Mutational analysis of a nanobody designed against a bacterial Nudix hydrolase

The target was a bacterial Nudix hydrolase domain-containing protein. Target sequence: MLKYDKLIRPIAISIIRKNDSILVYERIDDISKEKFYRLVGGCIEFGELSRDALKREFQEELSLEIKNCKLLSTFESIFTFNTVKMHETVFLYASDFKDPNIYNKKNIEGLEGSRKFNAVWISVSDFLNEKYKIYPKEIVQYL

The site comprised helical residues between Val124 and Tyr142, the C-terminal Leu143 and nearby strand and loop residues. All structures and outcomes came from computational prediction, not from experiment.

The binder was a 112-residue nanobody, numbered sequentially rather than by an antibody scheme. Starting sequence: EVQLVESGGGLVQAGGSLRLSCVASGISIEGLQLAWYRQPPGNERDWVATISIYGTYYADSVKGRFTVSRDNAKNTLYLQMNSLEPEDTATYYCWDYKNKIWGQGTLVTVSS

Predicted structure:
Amino acid sequence: MLKYDKLIRPIAISIIRKNDSILVYERIDDISKEKFYRLVGGCIEFGELSRDALKREFQEELSLEIKNCKLLSTFESIFTFNTVKMHETVFLYASDFKDPNIYNKKNIEGLEGSRKFNAVWISVSDFLNEKYKIYPKEIVQYL
Amino acid sequence: EVQLVESGGGLVQAGGSLRLSCVASGISIEGLQLAWYRQPPGNERDWVATISIYGTYYADSVKGRFTVSRDNAKNTLYLQMNSLEPEDTATYYCWDYKNKIWGQGTLVTVSS
């Protein structure tokens, strides 16, 4: 069933920096086998401001509090994932973790619904030289 | 209209130095994310260095030898290239991430 097919999804996502690295998690397209990285965040719910959605998503997915959330840009992202055409309206933030000890962890376990993931620190240089792909691609201009 | 114009390329012996300039017009470079790329003969463009408000970033092949900087008063991006190697031979381009504009390029030839 294509429940989310042909829907425009408003999302809030955030760059979090540790020195010259940013916090990302890996996704893989199960059809093309393309590996890529995304920022932590998620859908903005009805009646919810994008900044509040961002804080809620970090709490829900990582059980972590963020602060100093600054809106960097809004843009559109249209792409195909697992053969489904996706349409997102993106609110891109920069934020910090409230707890400074989190920056010492090599990876941070997260949960998106029932899906487990690991958020990791990846060097900005690895996205700039295209060793790794990050989506949406517009993120690169804010690094 | 936004334009980027590179200069400072030329012929230099291995071990030598050059400083490239990229002068912007039609915009202020202050606060912009800007990069140097290079295209070796017969190859694709490769990322060299980026400067943003967060810092400077370098390809592994040039780290320690090249320095990216900017002078907001002159609206100019620089690439200082030291300890040049024949593998650094390329046409060097500046890139504006926001406006998606390339410069025309400046040729650097490093002879052994």

Initially, binder Gln33 (CDR1) and Tyr97 (CDR3) met target Val140 and Gln141, while framework Trp47 lay against target Ser125, Leu128 and Asn129. In CDR2, Thr50 touched target Leu128, and Ser52, Tyr54 and Tyr57 gathered around target Leu143. Each variant was compared with the best design so far, termed the parent sequence.

In the Y54F/Y57T variant, the binder's predicted hold on the target was much weaker. No reliable complex emerged. Binder Tyr54 had rested on target Arg17 and Leu143, while Tyr57 had covered target Asp20, Val124 and Leu128 and hydrogen-bonded to the Leu143 backbone. Threonine was probably too short to do both.

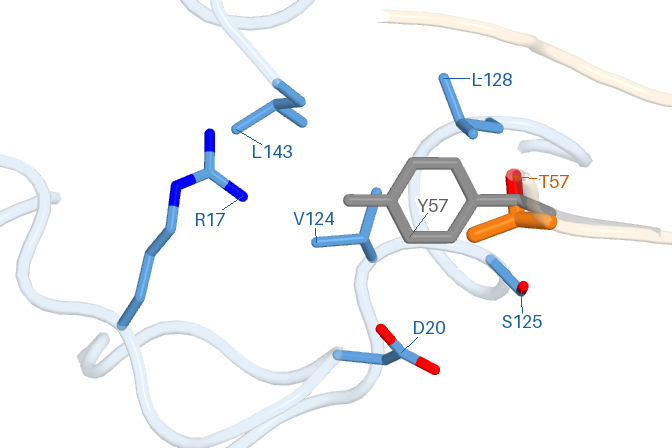
Y57T overlaid on the parent pose near target Val124, Leu128 and Leu143, with the old side chain gray, the new one orange and target residues blue. The close-ups each come from a single predicted structure, whose polar contacts are dashed; the text follows the consensus of the predictions, so the two can differ.

Under Y54V/Y57H, the modelled interaction was strongly disfavoured. Its geometry was uncertain, but both CDR2 side chains had shrunk, and histidine, although aromatic, offered less surface for target Val124 and Leu128.

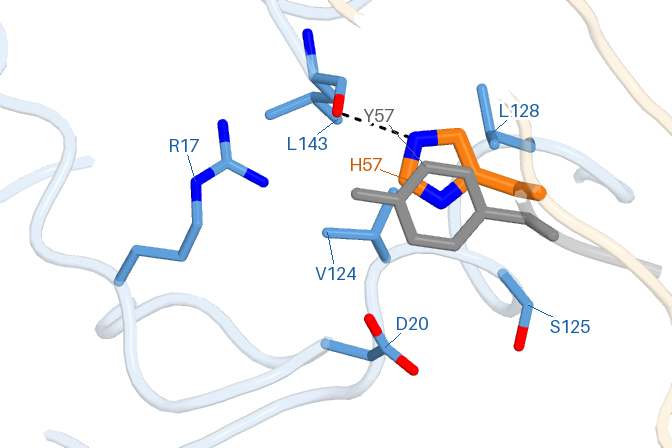
Y57H near target Val124, Leu128 and Leu143.

The Y54W/Y57R variant, modelled with the target, appeared a far weaker binder. It could not be placed reliably. Tryptophan may have crowded the site, or arginine may have suited the target's nonpolar Val124 and Leu128 poorly.

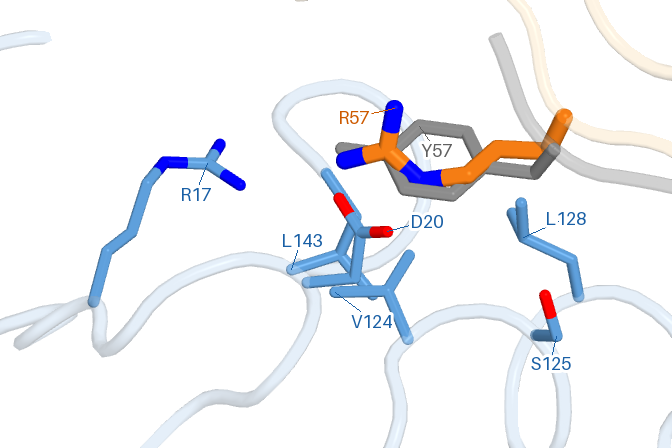
Y57R near target Asp20, Val124 and Leu128.

Under Q33K/S52N, predicted binding was much worse. Binder Gln33 and Ser52 had hydrogen-bonded to the backbone of target Val140 and Leu143, respectively. Added charge or bulk may have disturbed this arrangement, but no dependable structure showed how.

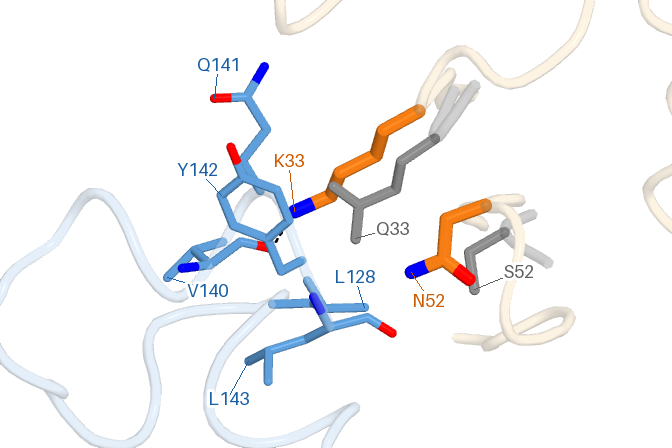
Q33K/S52N near target Val140, Gln141 and Leu143.

Modelling suggested that, upon Q33A/K100E, the binder gained considerable affinity, and this variant became the parent sequence. Binder Ala33 gave up glutamine's hydrogen bond but nestled against target Val140 and Gln141, bonding to the latter through its own backbone. In CDR3, Lys100 had lacked a stable partner, whereas Glu100 formed a salt bridge with target Lys137. Binder Tyr54 also reached target Tyr142, Tyr57 traded packing on target Asp20 for Leu143, and Tyr97 bonded to the target's Leu128 backbone. Closer approach and complementary charge were both plausible causes, and could not be separated.

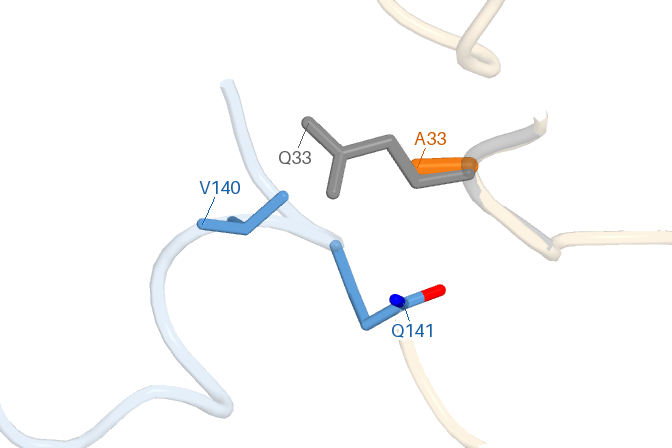
Q33A beside target Val140 and Gln141, with the earlier binder overlaid on the new pose.

In the Y54L/Y57R variant, the computed hold on the target was far weaker. No convincing pose replaced the aromatic packing of binder Tyr54 on target Arg17, Tyr142 and Leu143, or of Tyr57 on target Val124, Leu128 and Leu143. Arg57 had now fared badly with two different partners, suggesting that flexible charge was a poor substitute for the ring.

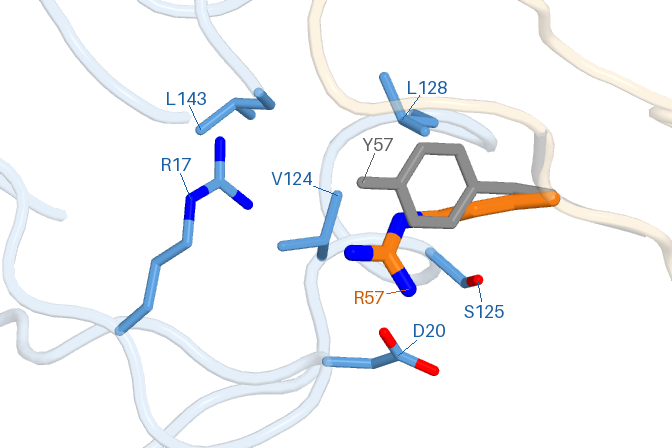
Y57R overlaid on the parent pose near target Val124, Leu128 and Leu143.

Under A33M/S52N, the predicted interaction was heavily disfavoured. Binder Met33 touched target Gln141 and Leu143 but lost alanine's Val140 contact and backbone hydrogen bond. Asn52 bonded to the target's Leu143 backbone, which Ser52 had by now only grazed. However, binder Tyr57 lost its bond and packing there and returned to target Asp20, while Tyr54 left target Tyr142. The larger side chains may have displaced CDR2.

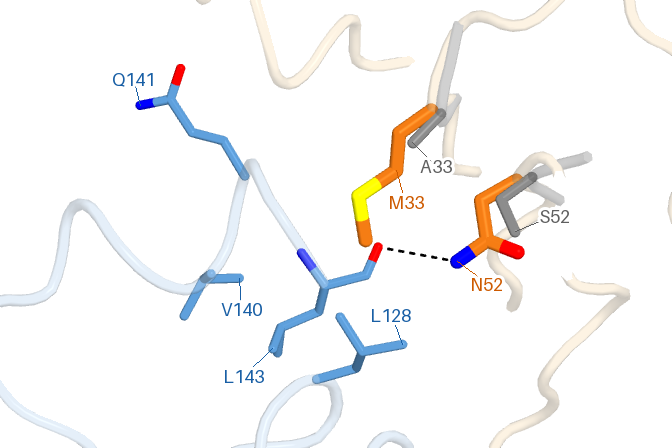
A33M/S52N near target Val140, Gln141 and Leu143, with the parent overlaid on the new pose.

The A33D/S52G variant appeared a much weaker binder in the model. Its placement was unresolved. Aspartate would have brought negative charge close to target Val140 and nearby backbone carbonyls, and glycine may have loosened CDR2.

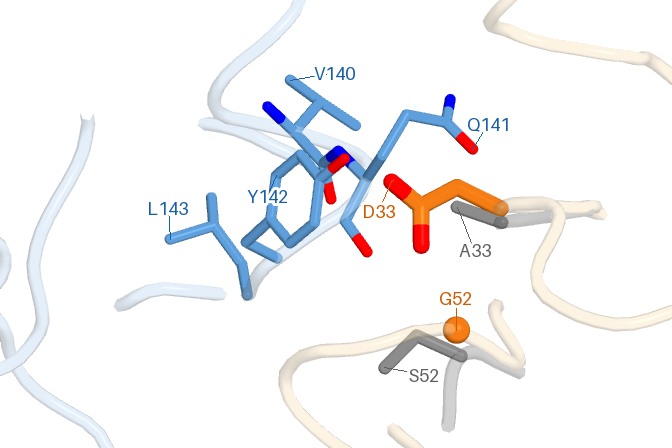
A33D/S52G overlaid on the parent pose near target Val140, Gln141 and Leu143.

Under A33T/Y54F, predicted binding was essentially unaffected, and the parent sequence was kept. Binder Thr33 preserved alanine's contacts and added hydrogen bonds to the backbone of target Val140 and Gln141. Phe54 still lay against target Tyr142 and Leu143 but not Arg17. Unless the effects cancelled, the Tyr54 hydroxyl was dispensable, pointing to Y57T as the likelier cause of the first variant's decline.

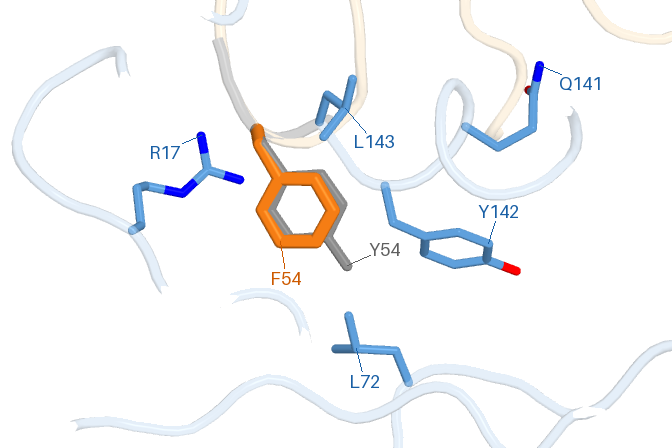
Y54F near target Arg17, Tyr142 and Leu143.

Modelling suggested that, upon G31N/S52L, the binder roughly retained its affinity, so the parent sequence stood. In CDR1, Gly31 had only brushed target Gln141, whereas the Asn31 backbone bonded to it. Binder Leu52 packed against target Leu128, Val140, Gln141 and Leu143, and Ile53 gained packing and a backbone bond with Gln141. These gains were apparently offset by the loss of the binder's Ala33 and Tyr57 hydrogen bonds and of Tyr54 packing on target Leu143.

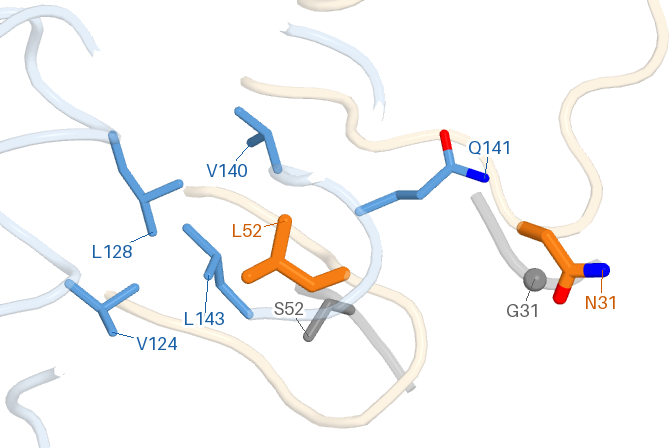
G31N/S52L near target Leu128, Val140, Gln141 and Leu143.

In the Y57F/Y97R variant, the expected hold on the target was much weaker. No trustworthy complex was obtained. Phenylalanine lacked the hydroxyl through which binder Tyr57 had bonded to target Leu143, and arginine replaced a ring that had covered target Leu128 and Val140. Either change could have been responsible.

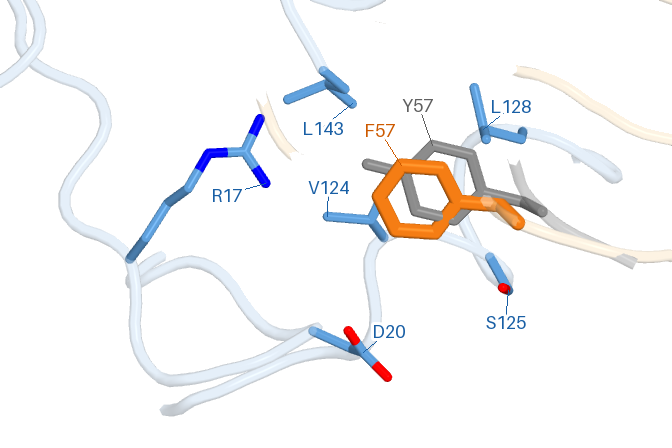
Y57F near target Val124, Leu128 and Leu143.

Under W95H/E100Y, the modelled interaction was strongly disfavoured. In CDR3, His95, like tryptophan before it, only skimmed target Glu130. Binder Tyr100 grazed target Glu130 and Lys137 but could form no salt bridge. That loss was the visible explanation, although Trp95 may also have supported the loop.

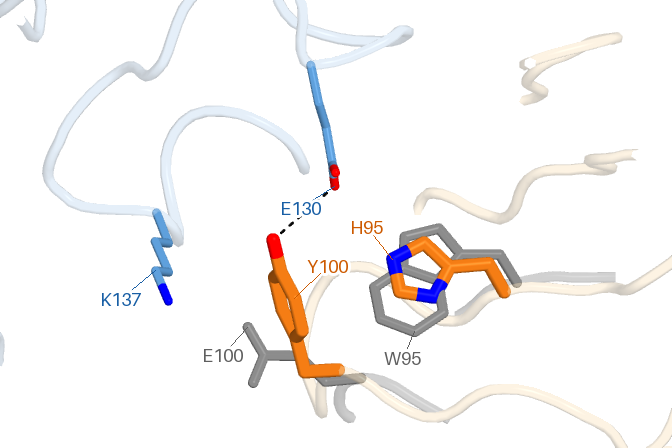
W95H/E100Y near target Glu130 and Lys137.

The A33G/S52K variant was computed to be a far weaker binder. No well-defined pose was found. Glycine removed the methyl group that had met target Val140 and Gln141, and lysine would have placed a charge in largely nonpolar surroundings.

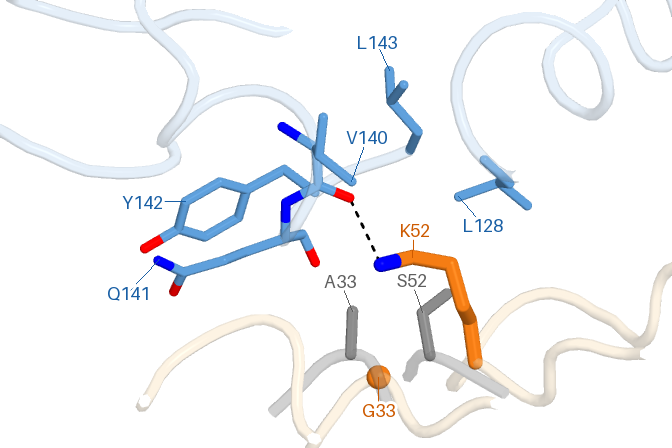
A33G/S52K near target Leu128, Val140 and Leu143.

Under G31Y/Y97T, predicted binding was much worse. The model gave no clear arrangement. Threonine probably could not reproduce binder Tyr97's packing and its bond to the target's Leu128 backbone, while a tyrosine replacing Gly31 may have strained CDR1.

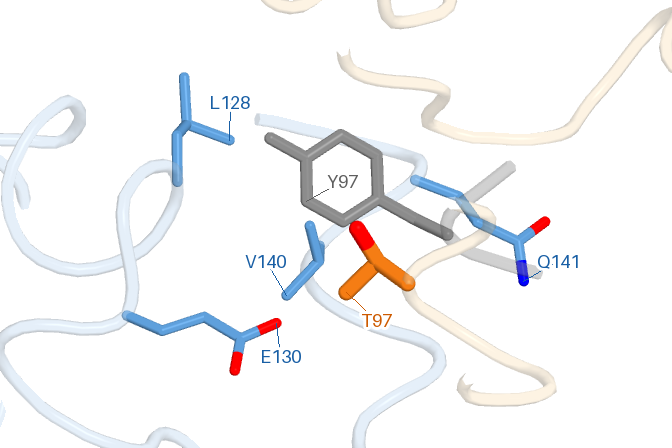
Y97T near target Leu128 and Val140.

Modelling suggested that, upon T50K/E100R, the binder lost much of its affinity. Binder Lys50 kept threonine's contact with target Leu128 and bonded to the Val140 backbone, but Arg100 had no lasting partner and was probably repelled by target Lys137. Binder Ala33 lost its contacts with target Gln141, and Tyr97 its bond to target Leu128. New contacts of binder Tyr57 with target Arg17 and Asp20, and of Tyr97 with target Gln141, did not compensate.

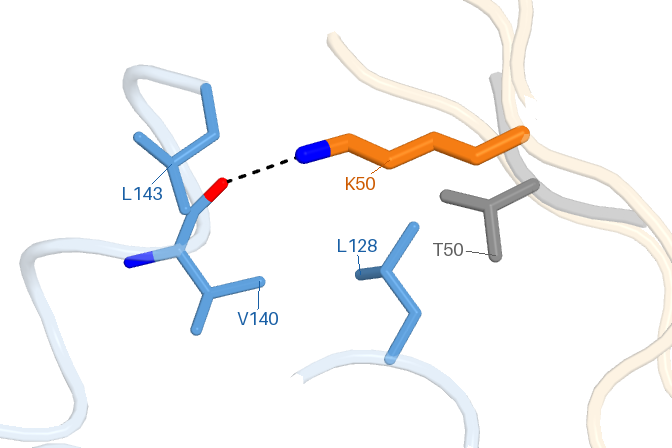
T50K near target Leu128, Val140 and Leu143.

In the S52T/I53A variant, the binder's predicted hold was stronger, and it became the parent sequence. Where binder Ser52 had been marginal, Thr52 both hydrogen-bonded to the backbone of target Leu143 and packed against that residue, as its hydroxyl and methyl groups allowed. Position 53 made no persistent contact before or after, so threonine was the likelier contributor, although an indirect effect of alanine remained possible.

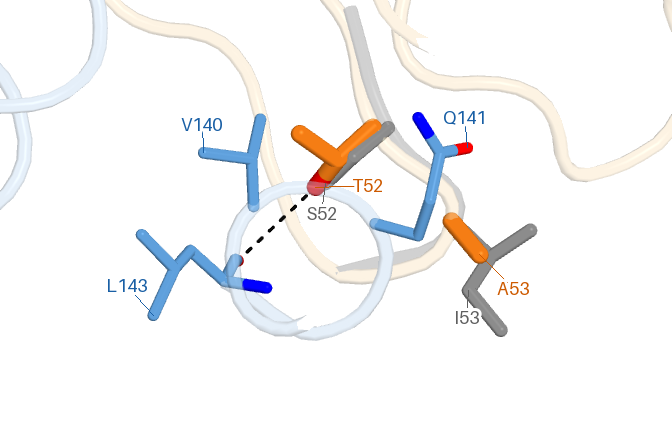
S52T/I53A near target Val140, Gln141 and Leu143.

Under L32T/Y97I, the computed interaction was heavily disfavoured. In CDR1, Thr32 scarcely touched target Gln141, as had leucine. Binder Ile97 kept contact with target Val140 but lost both the packing and the hydrogen bond at target Leu128. Nonpolar character alone seemed insufficient at position 97, although losing Leu32 may also have altered CDR1.

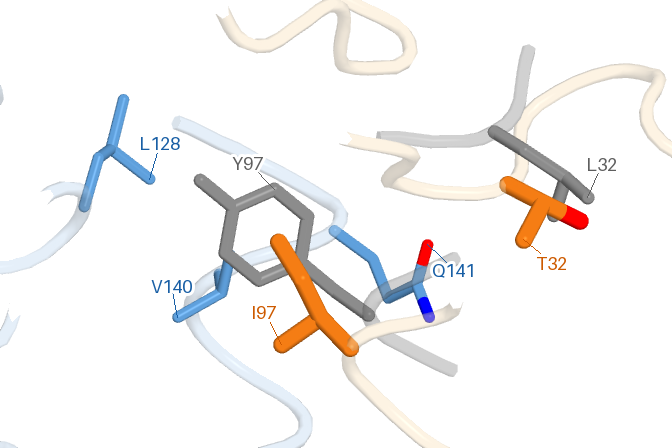
L32T/Y97I near target Leu128, Val140 and Gln141.

The best design overall carried Q33A/S52T/I53A/K100E. It was predicted to bind far better than the starting design, with a confidently modelled interface. Final sequence: EVQLVESGGGLVQAGGSLRLSCVASGISIEGLALAWYRQPPGNERDWVATITAYGTYYADSVKGRFTVSRDNAKNTLYLQMNSLEPEDTATYYCWDYKNEIWGQGTLVTVSS

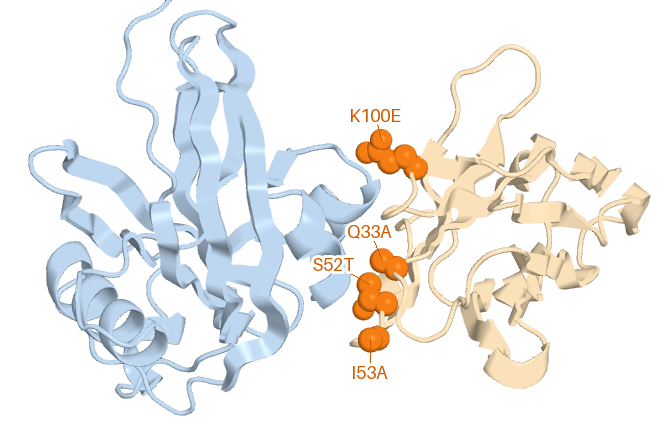
The final complex, with the target pale blue, the binder pale orange and side chains differing from the start as orange spheres.

The predictions favoured a binder that covered the target's nonpolar Val124, Leu128, Val140 and Leu143 while hydrogen-bonding to the neighbouring backbone. Binder Tyr57 and Tyr97 did both, and every variant replacing either fared much worse, although always alongside a second mutation. Trp47 and Thr50 added packing on target Leu128. The preferred binder had a small, uncharged alanine or threonine at position 33, threonine at 52, tyrosine or phenylalanine at 54, and glutamate at 100 opposite target Lys137. The models argued against losing that acidic residue, against charge or glycine at binder positions 33 and 52, and against gaining new contacts at the expense of those made by the two tyrosines at 57 and 97.